Side-chain substitutions in an antibody Fv against ribosomal protein L11 methyltransferase

The starting design is an antibody Fv, a heavy and a light variable domain, for which modelling finds no dependable position on the target. That target is the 50S ribosomal protein L11 methyltransferase of a Chloroflexota bacterium, possibly just one domain of it. All structures and binding outcomes here are computational estimates, and none has been measured.

Target: MKIDLYIARGDAIAEDALTVIAEGASSAGLDDAAIETIEVASDDEARALRCLGSPTIRVEGLDIEYGEREPPETTSGDRYYSTPEGWRRLPTAGMVAFAIRETRARLGGGS

Starting design: VH: QVQLVQSGAELKKPGSSVKVSCKASGYNIKLFPMNWVKQAPGQGLEWIGRIFALLGSTHYNQDFKDKATLTVDKSTNTAYMELSSLRSEDTAVYYCARKQFSALSDWGQGTLVTVSS VL: DIQMTQSPSTLSASVGDRVTITCKASENVGSYLSWYQQKPGKAPKLLIYGASNLYTGVPSRFSGSGSGTDFTLTISSLQPDDFATYYCGQSYSIPWTFGQGTKVEVK

This is the structural model for those sequences.
């Protein structure tokens, strides 16, 4: 199962984003999840990559927050997630884990 | 509950080395970068470096690149910092600290390393 | 390296006072700034992360504000437990750097 992290060039949040993804993946039974980091250097690159801000996280190509219902607007700027503690630059590990479980169910538990 | 417990104080001669341990409990040390911070007597805080076992990556403050070596033993959930070629200027309290939220959220109790002839 | 400069270096205050400590970065660090409290013989303790987010278990009398280069830690009503040294630290770029500290002591 492929997890993609889109991060703005030089965004200091990158290491924390990787930690949250790894923690969520481990919670969902993917202790060795393949995480690819994709650097976004400009708004033009954000448009080409459909980056919804830094960080954007996709599991098998689907955004962990929006799924198939991604908004059309893109940016290389900061992204915020609605968490139980309020708006934060990072999702919770639980949001990542949920997205992985939903993806596994949609794909029929794998091949 | 997250806790970082460091090894005890060390008295060392110039030219020797020391290895400070930092045992983590309450979380998996692999999943969060472990940082090391120096506080010399009468001085503030100085970042030494960090190790992120998940990625197999280590970054050092240039001032410590030839002084400090950071490692993690995932099987014992323990981080280590080795200081080489000790000099009197290395006398300080050394802290391990877990990175969370782009901050140092959890700290060990500190290890006093004293270097004297 | 990004230099962090705190003001003042020492501050004398009484219980109940409003205390303000400033931190200036030599370069734009966005909101990648944290505040720490340290008491003698103890490790630093995180108070504020992301410039303004209160860390879990920290009393609400502590608050942080600012972005870019100018940051402020405020204690709305100083308590006896708040006499300590305070540090700001930036996590925008390697090496991470800290302010020189502000000692808040009994007037």
């Amino acid at each position: 199962m492929k997890i993609d992290l889109y991060i703005a060039r030089g965004d200091a949040i990158a290491e924390d984003a990787l930690t949250v993804i790894a923690e969520g993946a481990s919670s969902a039974g993917l202790d060795d999840a393949a995480i690819e980091t994709i650097e976004v250097a400009s708004d033009d690159e954000a448009r080409a990559l459909r980056c919804l801000g830094s960080p954007t996280i996709r599991v098998e190509g689907l955004d962990i927050e929006y799924g198939e219902r991604e908004p059309p607007e893109t940016t290389s700027g900061d992204r915020y997630y609605s968490t139980p503690e309020g708006w934060r630059r990072l999702p919770t590990a639980g949001m990542v884990a949920f997205a992985i479980r939903e993806t596994r169910a949609r794909l029929g538990g794998g091949s | 509950q997250v806790q970082l417990v460091q090894s005890g104080a060390e008295l060392k001669k110039p030219g020797s080395s020391v290895k400070v341990s930092c045992k983590a409990s309450g979380y998996n040390i692999k999943l969060f970068p472990m940082n090391w911070v120096k506080q010399a007597p009468g001085q503030g805080l100085e970042w030494i470096g960090r190790i992120f076992a998940l990625l197999g990556s280590t970054h050092y403050n240039q001032d410590f690149k030839d002084k400090a070596t950071l490692t993690v033993d995932k099987s014992t959930n323990t981080a280590y910092m080795e200081l080489s070629s000790l000099r009197s200027e290395d006398t300080a309290v050394y802290y391990c600290a877990r990175k969370q939220f782009s901050a140092l959220s959890d700290w060990g109790q500190g290890t006093l390393v004293t270097v004297s002839s | 390296d990004i230099q962090m400069t705190q003001s003042p270096s020492t501050l004398s205050a009484s219980v109940g006072d409003r205390v303000t400590i400033t931190c200036k970065a030599s370069e734009n660090v966005g909101s990648y700034l944290s505040w720490y409290q340290q008491k003698p013989g103890k490790a630093p303790k995180l108070l504020i992360y992301g410039a303004s987010n209160l860390y879990t278990g920290v009393p609400s009398r502590f608050s942080g504000s600012g972005s870019g280069t100018d940051f402020t830690l405020t204690i709305s009503s100083l308590q006896p437990d708040d006499f300590a040294t305070y540090y700001c630290g930036q996590s925008y770029s390697i090496p991470w750097t800290f302010g020189q500290g502000t000692k808040v002591e009994v007037k």

Numbering runs sequentially along each chain rather than following an antibody scheme. Each variant is built on, and compared with, the best design so far, called the parent.

1. Light Y32I replaces a CDR-L1 tyrosine with a branched aliphatic side chain. With the parent's position unsettled, Tyr32 has no assignable partner. The substitution gives a lower predicted affinity and is dropped. The variant is no more firmly placed, so contacts cannot tell us whether the ring or its hydroxyl is missed.

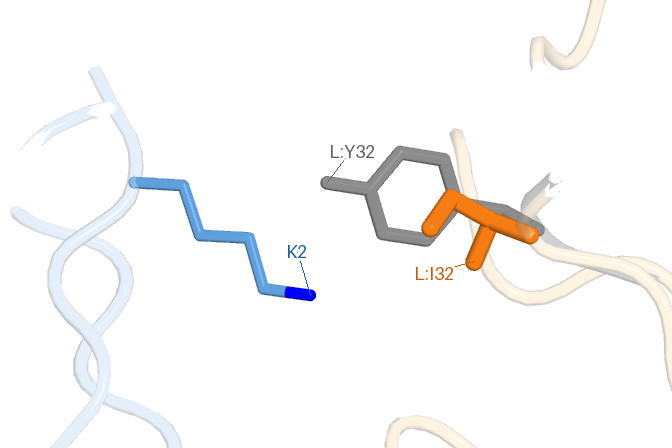
Light Y32I near target Lys2, with the parent laid onto the variant's pose; in the close-ups the old side chain is gray, the new one orange and target residues blue. Only one of the repeated predictions is pictured each time, with dashes for its possible hydrogen bonds; some don't hold up in repeat predictions, and the text doesn't count them.

2. Heavy L54D puts a negative charge in CDR-H2, where the leucine has no established contact. This variant is predicted to be a weaker binder than the parent. Its position is also uncertain. The target is rich in acidic residues, so another carboxylate may be unwelcome, or the hydrophobic surface of leucine may be missed.

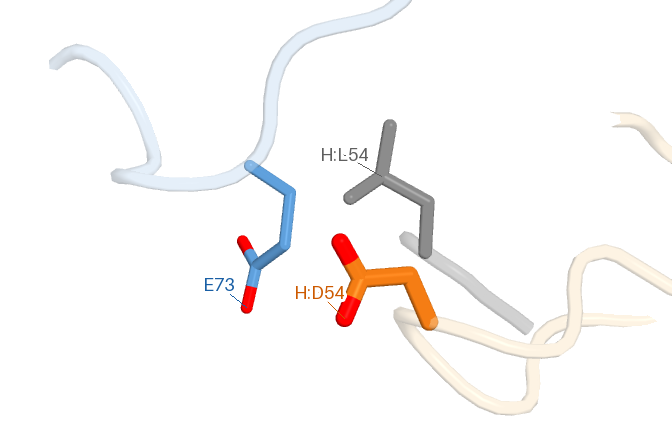
Heavy L54D near target Glu73, with the parent laid onto the variant's pose.

3. Heavy F32N exchanges a CDR-H1 phenylalanine, again without known partners, for a small amide. Against the parent, it lowers computed affinity. No reliable complex emerges, and the loss of aromatic surface is only a possible cause.

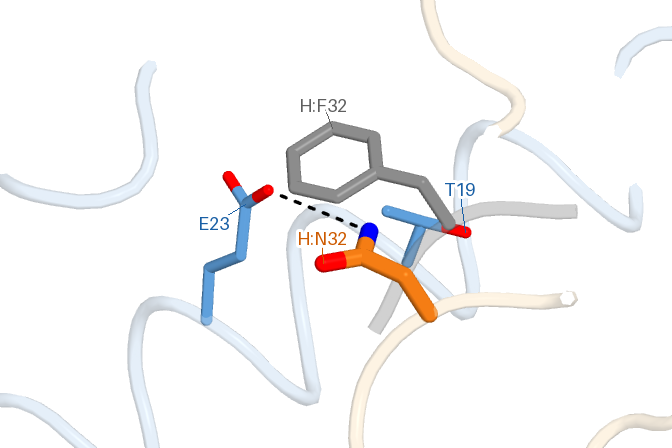
Heavy F32N with target Thr19 and Glu23.

4. Heavy P33N+F52R+L54V removes a proline from CDR-H1, and in CDR-H2 trades a ring for a positive charge and shortens a leucine. None of the old residues has a defined contact. The modelled complex appears less stable than the parent's. Its geometry remains unresolved, and the three effects cannot be separated.

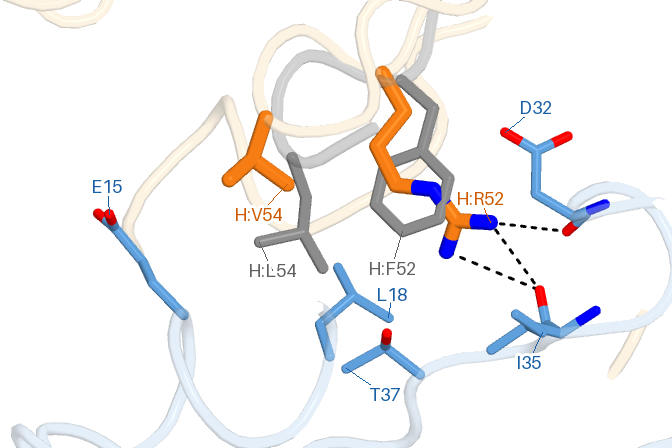
Heavy F52R and L54V with target Glu15, Leu18, Asp32, Ile35 and Thr37, the parent laid onto the variant's pose.

5. Heavy F52Y+F101Y+S102A adds a hydroxyl to one ring in CDR-H2 and another in CDR-H3, and removes one from a CDR-H3 serine. The partners of all three are unknown. The association is predicted to be weaker than in the parent. Conservative as these changes look, they bring no settled pose that could explain their cost.

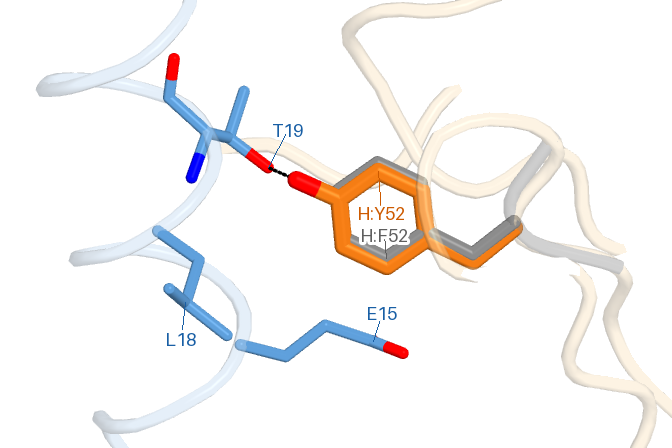
Heavy F52Y with target Glu15, Leu18 and Thr19.

6. Heavy L31M swaps a CDR-H1 leucine, with no assignable contact, for the more flexible methionine. Binding is expected to suffer. The model again leaves the Fv's position in doubt and offers no structural reason.

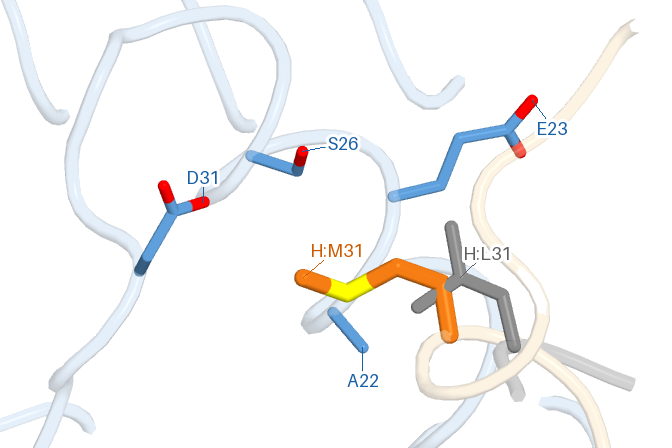
Heavy L31M with target Ala22, Glu23, Ser26 and Asp31.

7. Light Y32R returns to the CDR-L1 tyrosine, still without known partners, and makes it cationic. Predicted affinity is compromised, and no trustworthy pose appears. Neither isoleucine nor arginine stands in for Tyr32, which suggests that something particular to tyrosine is useful here.

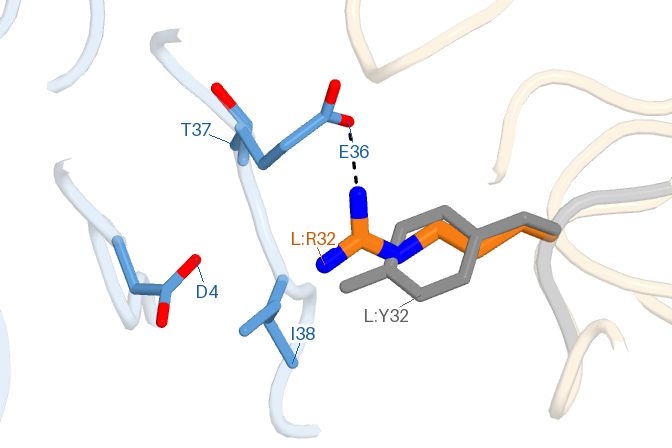
Light Y32R with target Asp4, Glu36, Thr37 and Ile38, the parent laid onto the variant's pose.

8. Heavy R50I replaces a CDR-H2 arginine, whose contacts are likewise undefined, with a hydrophobic residue. The variant is modelled as a weaker binder and has no definite placement. Giving up a positive charge plausibly costs attraction to an acidic target. The starting design remains the parent.

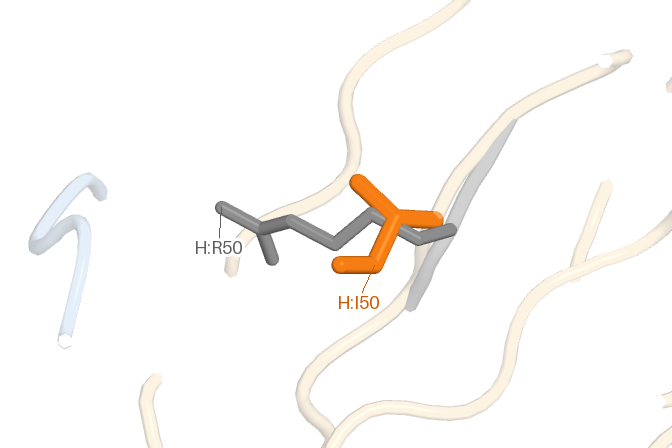
Heavy R50I, with the parent laid onto the variant's pose and no target residue close enough to draw.

9. Light I94H puts a polar imidazole in CDR-L3 in place of an isoleucine with no established partner. It raises predicted affinity greatly, and the variant becomes the parent. The Fv now takes a well-defined position against the helical stretch of the target around Glu15 to Glu23. Light His94 itself only grazes target Glu15. Histidine may suit the neighbourhood of a carboxylate better than isoleucine does, but so faint a contact does not explain so large a gain.

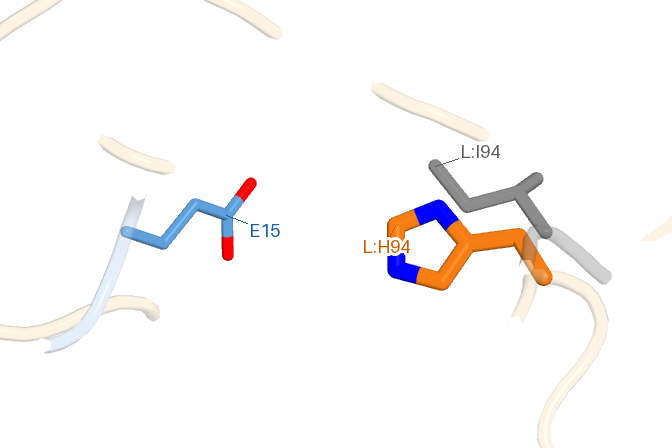
Light I94H with target Glu15.

10. Heavy F32H alters a ring that, in the new parent, rests against target Thr19 and Glu23. The computed complex appears less stable than the parent's. His32 keeps both contacts and adds a hydrogen bond to Glu23, and heavy Leu31 gains contact with that glutamate too. An added hydrogen bond need not pay for desolvating its partners, and the larger, less polar phenyl ring probably covers this spot better.

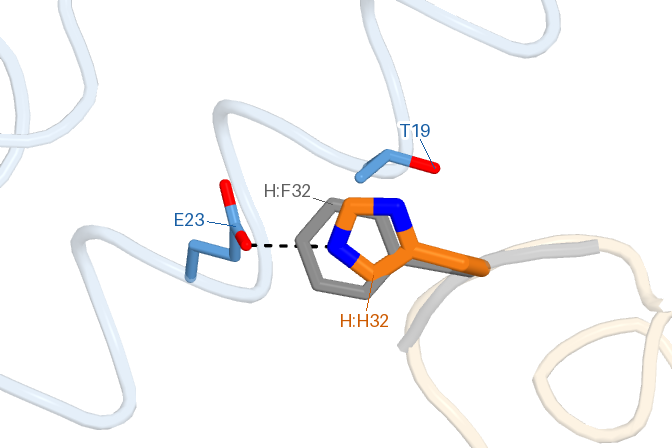
Heavy F32H with target Thr19 and Glu23.

11. Heavy F52Q removes a CDR-H2 ring that lies against target Glu15 and Leu18. The association is predicted to be weaker. The Fv adopts a different pose, in which Gln52 merely brushes target Leu18, Ile35 and Thr37. The phenyl ring probably helps hold the Fv in register on the helix, which a flexible amide does less well.

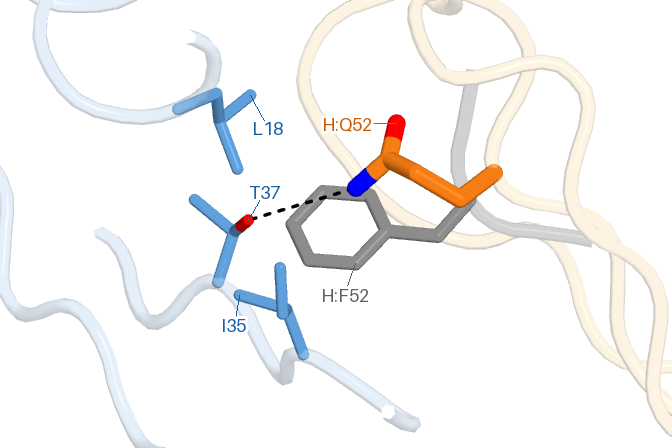
Heavy F52Q with target Leu18, Ile35 and Thr37, the parent laid onto the variant's pose.

12. Heavy L54V+F101L with light S91Y changes three loops. Heavy Leu54 sits against target Leu18 and Ala22, while heavy Phe101 just reaches Asp16 and light Ser91 just reaches Ala12. Binding is expected to be severely compromised. The defined pose is lost. Valine may be too short for the hydrophobic patch, or tyrosine too large for its site, but this variant alone cannot assign the blame.

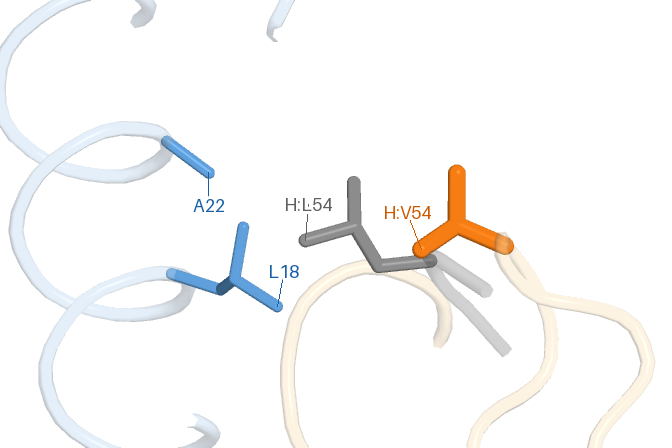
Heavy L54V with target Leu18 and Ala22, the variant laid onto the parent's pose.

13. Heavy F32I replaces the ring on target Thr19 and Glu23 with a β-branched hydrophobe. Predicted affinity falls sharply, and the Fv can no longer be placed reliably. Asparagine, histidine and isoleucine have all fared worse than phenylalanine here. Hydrophobicity alone is evidently insufficient, and the position seems to need a flat, nonpolar ring.

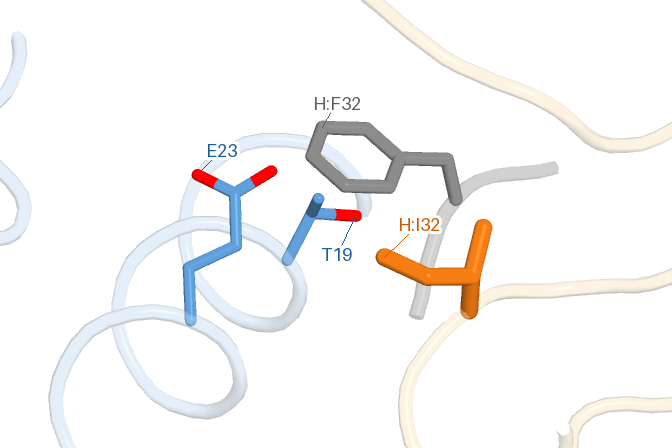
Heavy F32I with target Thr19 and Glu23.

14. Light S91Y, now on its own, enlarges the CDR-L3 serine that skims target Ala12. The variant is predicted to be a far weaker binder, and its pose is unresolved. This substitution is therefore enough to produce a collapse like that of variant 12, though the heavy substitutions there are not thereby shown to be harmless. A residue with little target contact may still have little room, and tyrosine probably crowds the neighbouring loops.

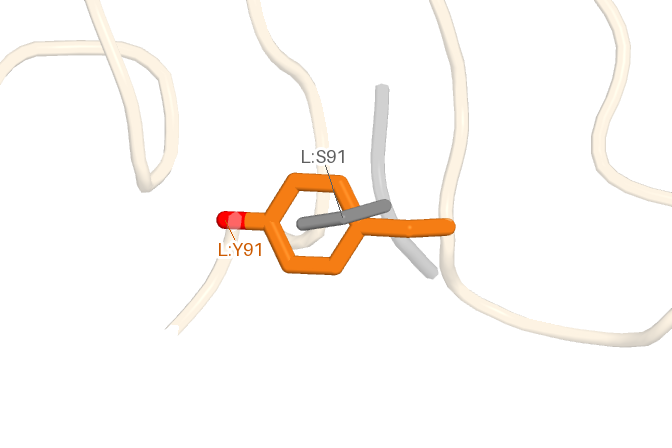
Light S91Y, with no target residue close enough to draw.

15. Heavy F101S with light Y32V+N53Y changes two marginal contacts and an extensive one. Heavy Phe101 lightly meets target Asp16, and light Asn53, in CDR-L2, lightly meets Arg88. Light Tyr32 hydrogen-bonds to target Asp11, Arg89 and the Ile13 backbone, and lies against Ala12 and Ile13. Together the substitutions lower computed affinity drastically. No dependable pose survives. Losing Tyr32 is the likeliest cause, since valine cannot make its side-chain hydrogen bonds and variants 1 and 7 also did poorly without it, but the other two changes may contribute.

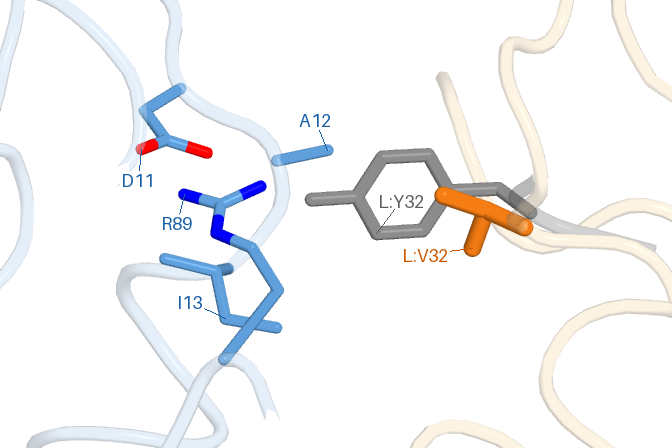
Light Y32V with target Asp11, Ala12, Ile13 and Arg89, the variant laid onto the parent's pose.

16. Light Y92S shrinks a CDR-L3 tyrosine that makes only glancing contact with target Ala12. The modelled complex appears more stable, and this variant, which retains light His94, becomes the parent. Ser92 meets Ala12 just as faintly, and the differences lie elsewhere. Light Tyr49 gains a hydrogen bond to target Arg88, and light Asn53 settles against the same arginine. Heavy Leu31 shifts its contact from Ala22 to Glu23, and heavy Lys99 loses a salt bridge with Asp16. Removing the bulky ring may let the Fv seat itself a little differently.

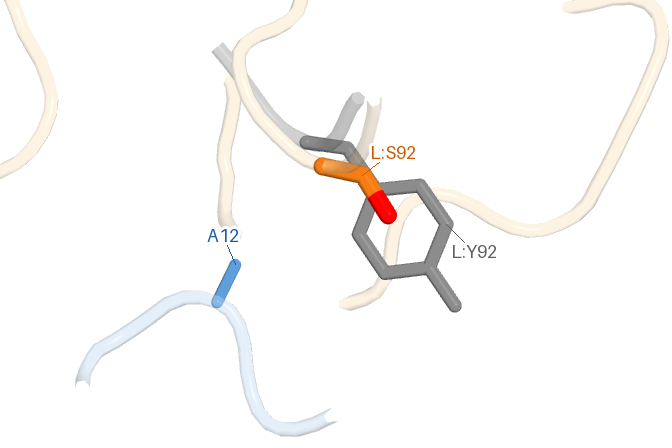
Light Y92S with target Ala12.

17. Heavy F101E puts a carboxylate in CDR-H3, where phenylalanine just reaches target Asp16. The association is predicted to be weaker than in the parent. Glu101 grazes Asp16 and Leu90, while heavy Leu31 regains Ala22 and heavy Lys99 regains its salt bridge with Asp16. Repulsion between Glu101 and Asp16, or the loss of the ring, may outweigh those recovered contacts.

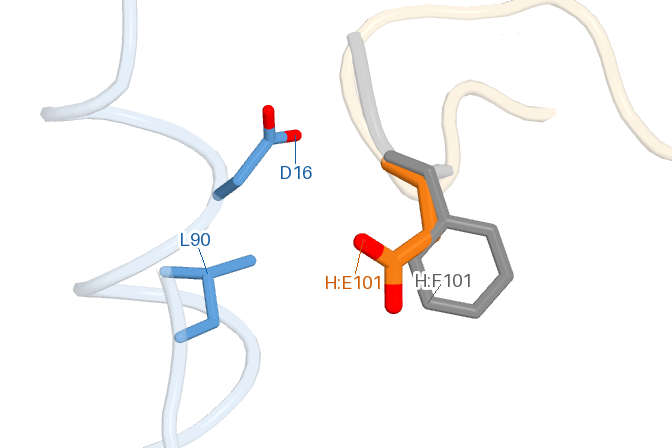
Heavy F101E with target Asp16 and Leu90.

18. Heavy L31S with light G30R+S92V alters CDR-H1, CDR-L1 and CDR-L3. Heavy Leu31 lies against target Glu23 and hydrogen-bonds through its backbone to Thr19. Light Gly30 has no steady partner, and light Ser92 skims Ala12. Binding is expected to improve, and all three substitutions are kept. Heavy Ser31 preserves both contacts and adds a hydrogen bond to Glu23. Light Arg30 forms salt bridges with target Asp11 and Asp78, although it also comes close to the like-charged Arg89. Light Val92 still only brushes Ala12, and heavy Pro33 now rests on Glu15. The new polar contacts with acidic residues are a plausible source of the gain, but no substitution is tested alone.

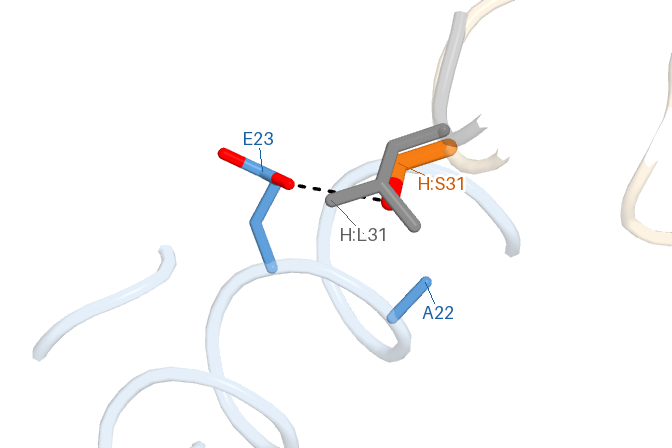
Heavy L31S with target Ala22 and Glu23.

Variant 18 is the best design overall. It differs from the start by heavy L31S and light G30R+Y92V+I94H, has a confidently modelled interface, and is predicted to bind far better.

Final design: VH: QVQLVQSGAELKKPGSSVKVSCKASGYNIKSFPMNWVKQAPGQGLEWIGRIFALLGSTHYNQDFKDKATLTVDKSTNTAYMELSSLRSEDTAVYYCARKQFSALSDWGQGTLVTVSS VL: DIQMTQSPSTLSASVGDRVTITCKASENVRSYLSWYQQKPGKAPKLLIYGASNLYTGVPSRFSGSGSGTDFTLTISSLQPDDFATYYCGQSVSHPWTFGQGTKVEVK

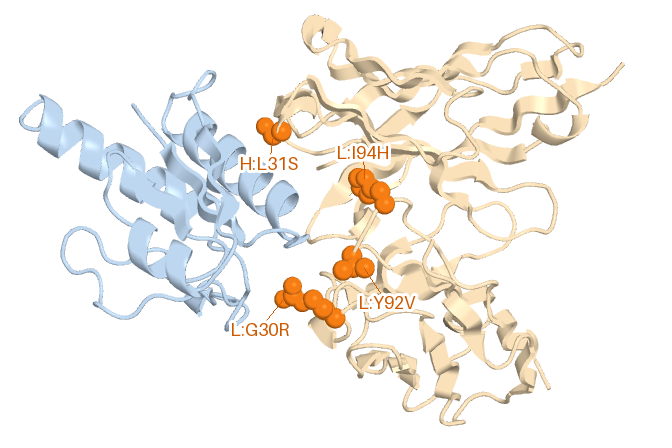
The whole final complex, with the target pale blue, the binder pale orange and the side chains that differ from the start as orange spheres.

The predictions favor a binder that covers the nonpolar surface of the target's helix and meets its acidic residues with cations and hydrogen-bond donors. The covering comes from the heavy chain: Phe32 on target Thr19 and Glu23, Phe52 on Glu15 and Leu18, Pro33 on Glu15, Leu54 on Leu18 and Ala22, and Leu55 on Leu18. Among the heavy chain's polar residues, Arg50 and Lys99 form salt bridges with target Glu15, while Ser102 and Ser31 hydrogen-bond to Asp16 and Glu23 respectively.

On the light chain, the models favor tyrosine at 32, with its hydrogen bonds to target Asp11, Arg89 and the Ile13 backbone. Arginine at 30 reaches Asp11 and Asp78, though its benefit is not isolated, and Asn53 rests on Arg88. In CDR-L3 the preference is for histidine at 94, serine at 91 and a residue smaller than tyrosine at 92, even though all three have little contact with the target.

The predictions argue against adding carboxylates at heavy 54 or 101, removing the charge at heavy 50, putting bulk at light 91, and replacing the rings of heavy Phe32, heavy Phe52 or light Tyr32, even when the exchange offers a new hydrogen bond.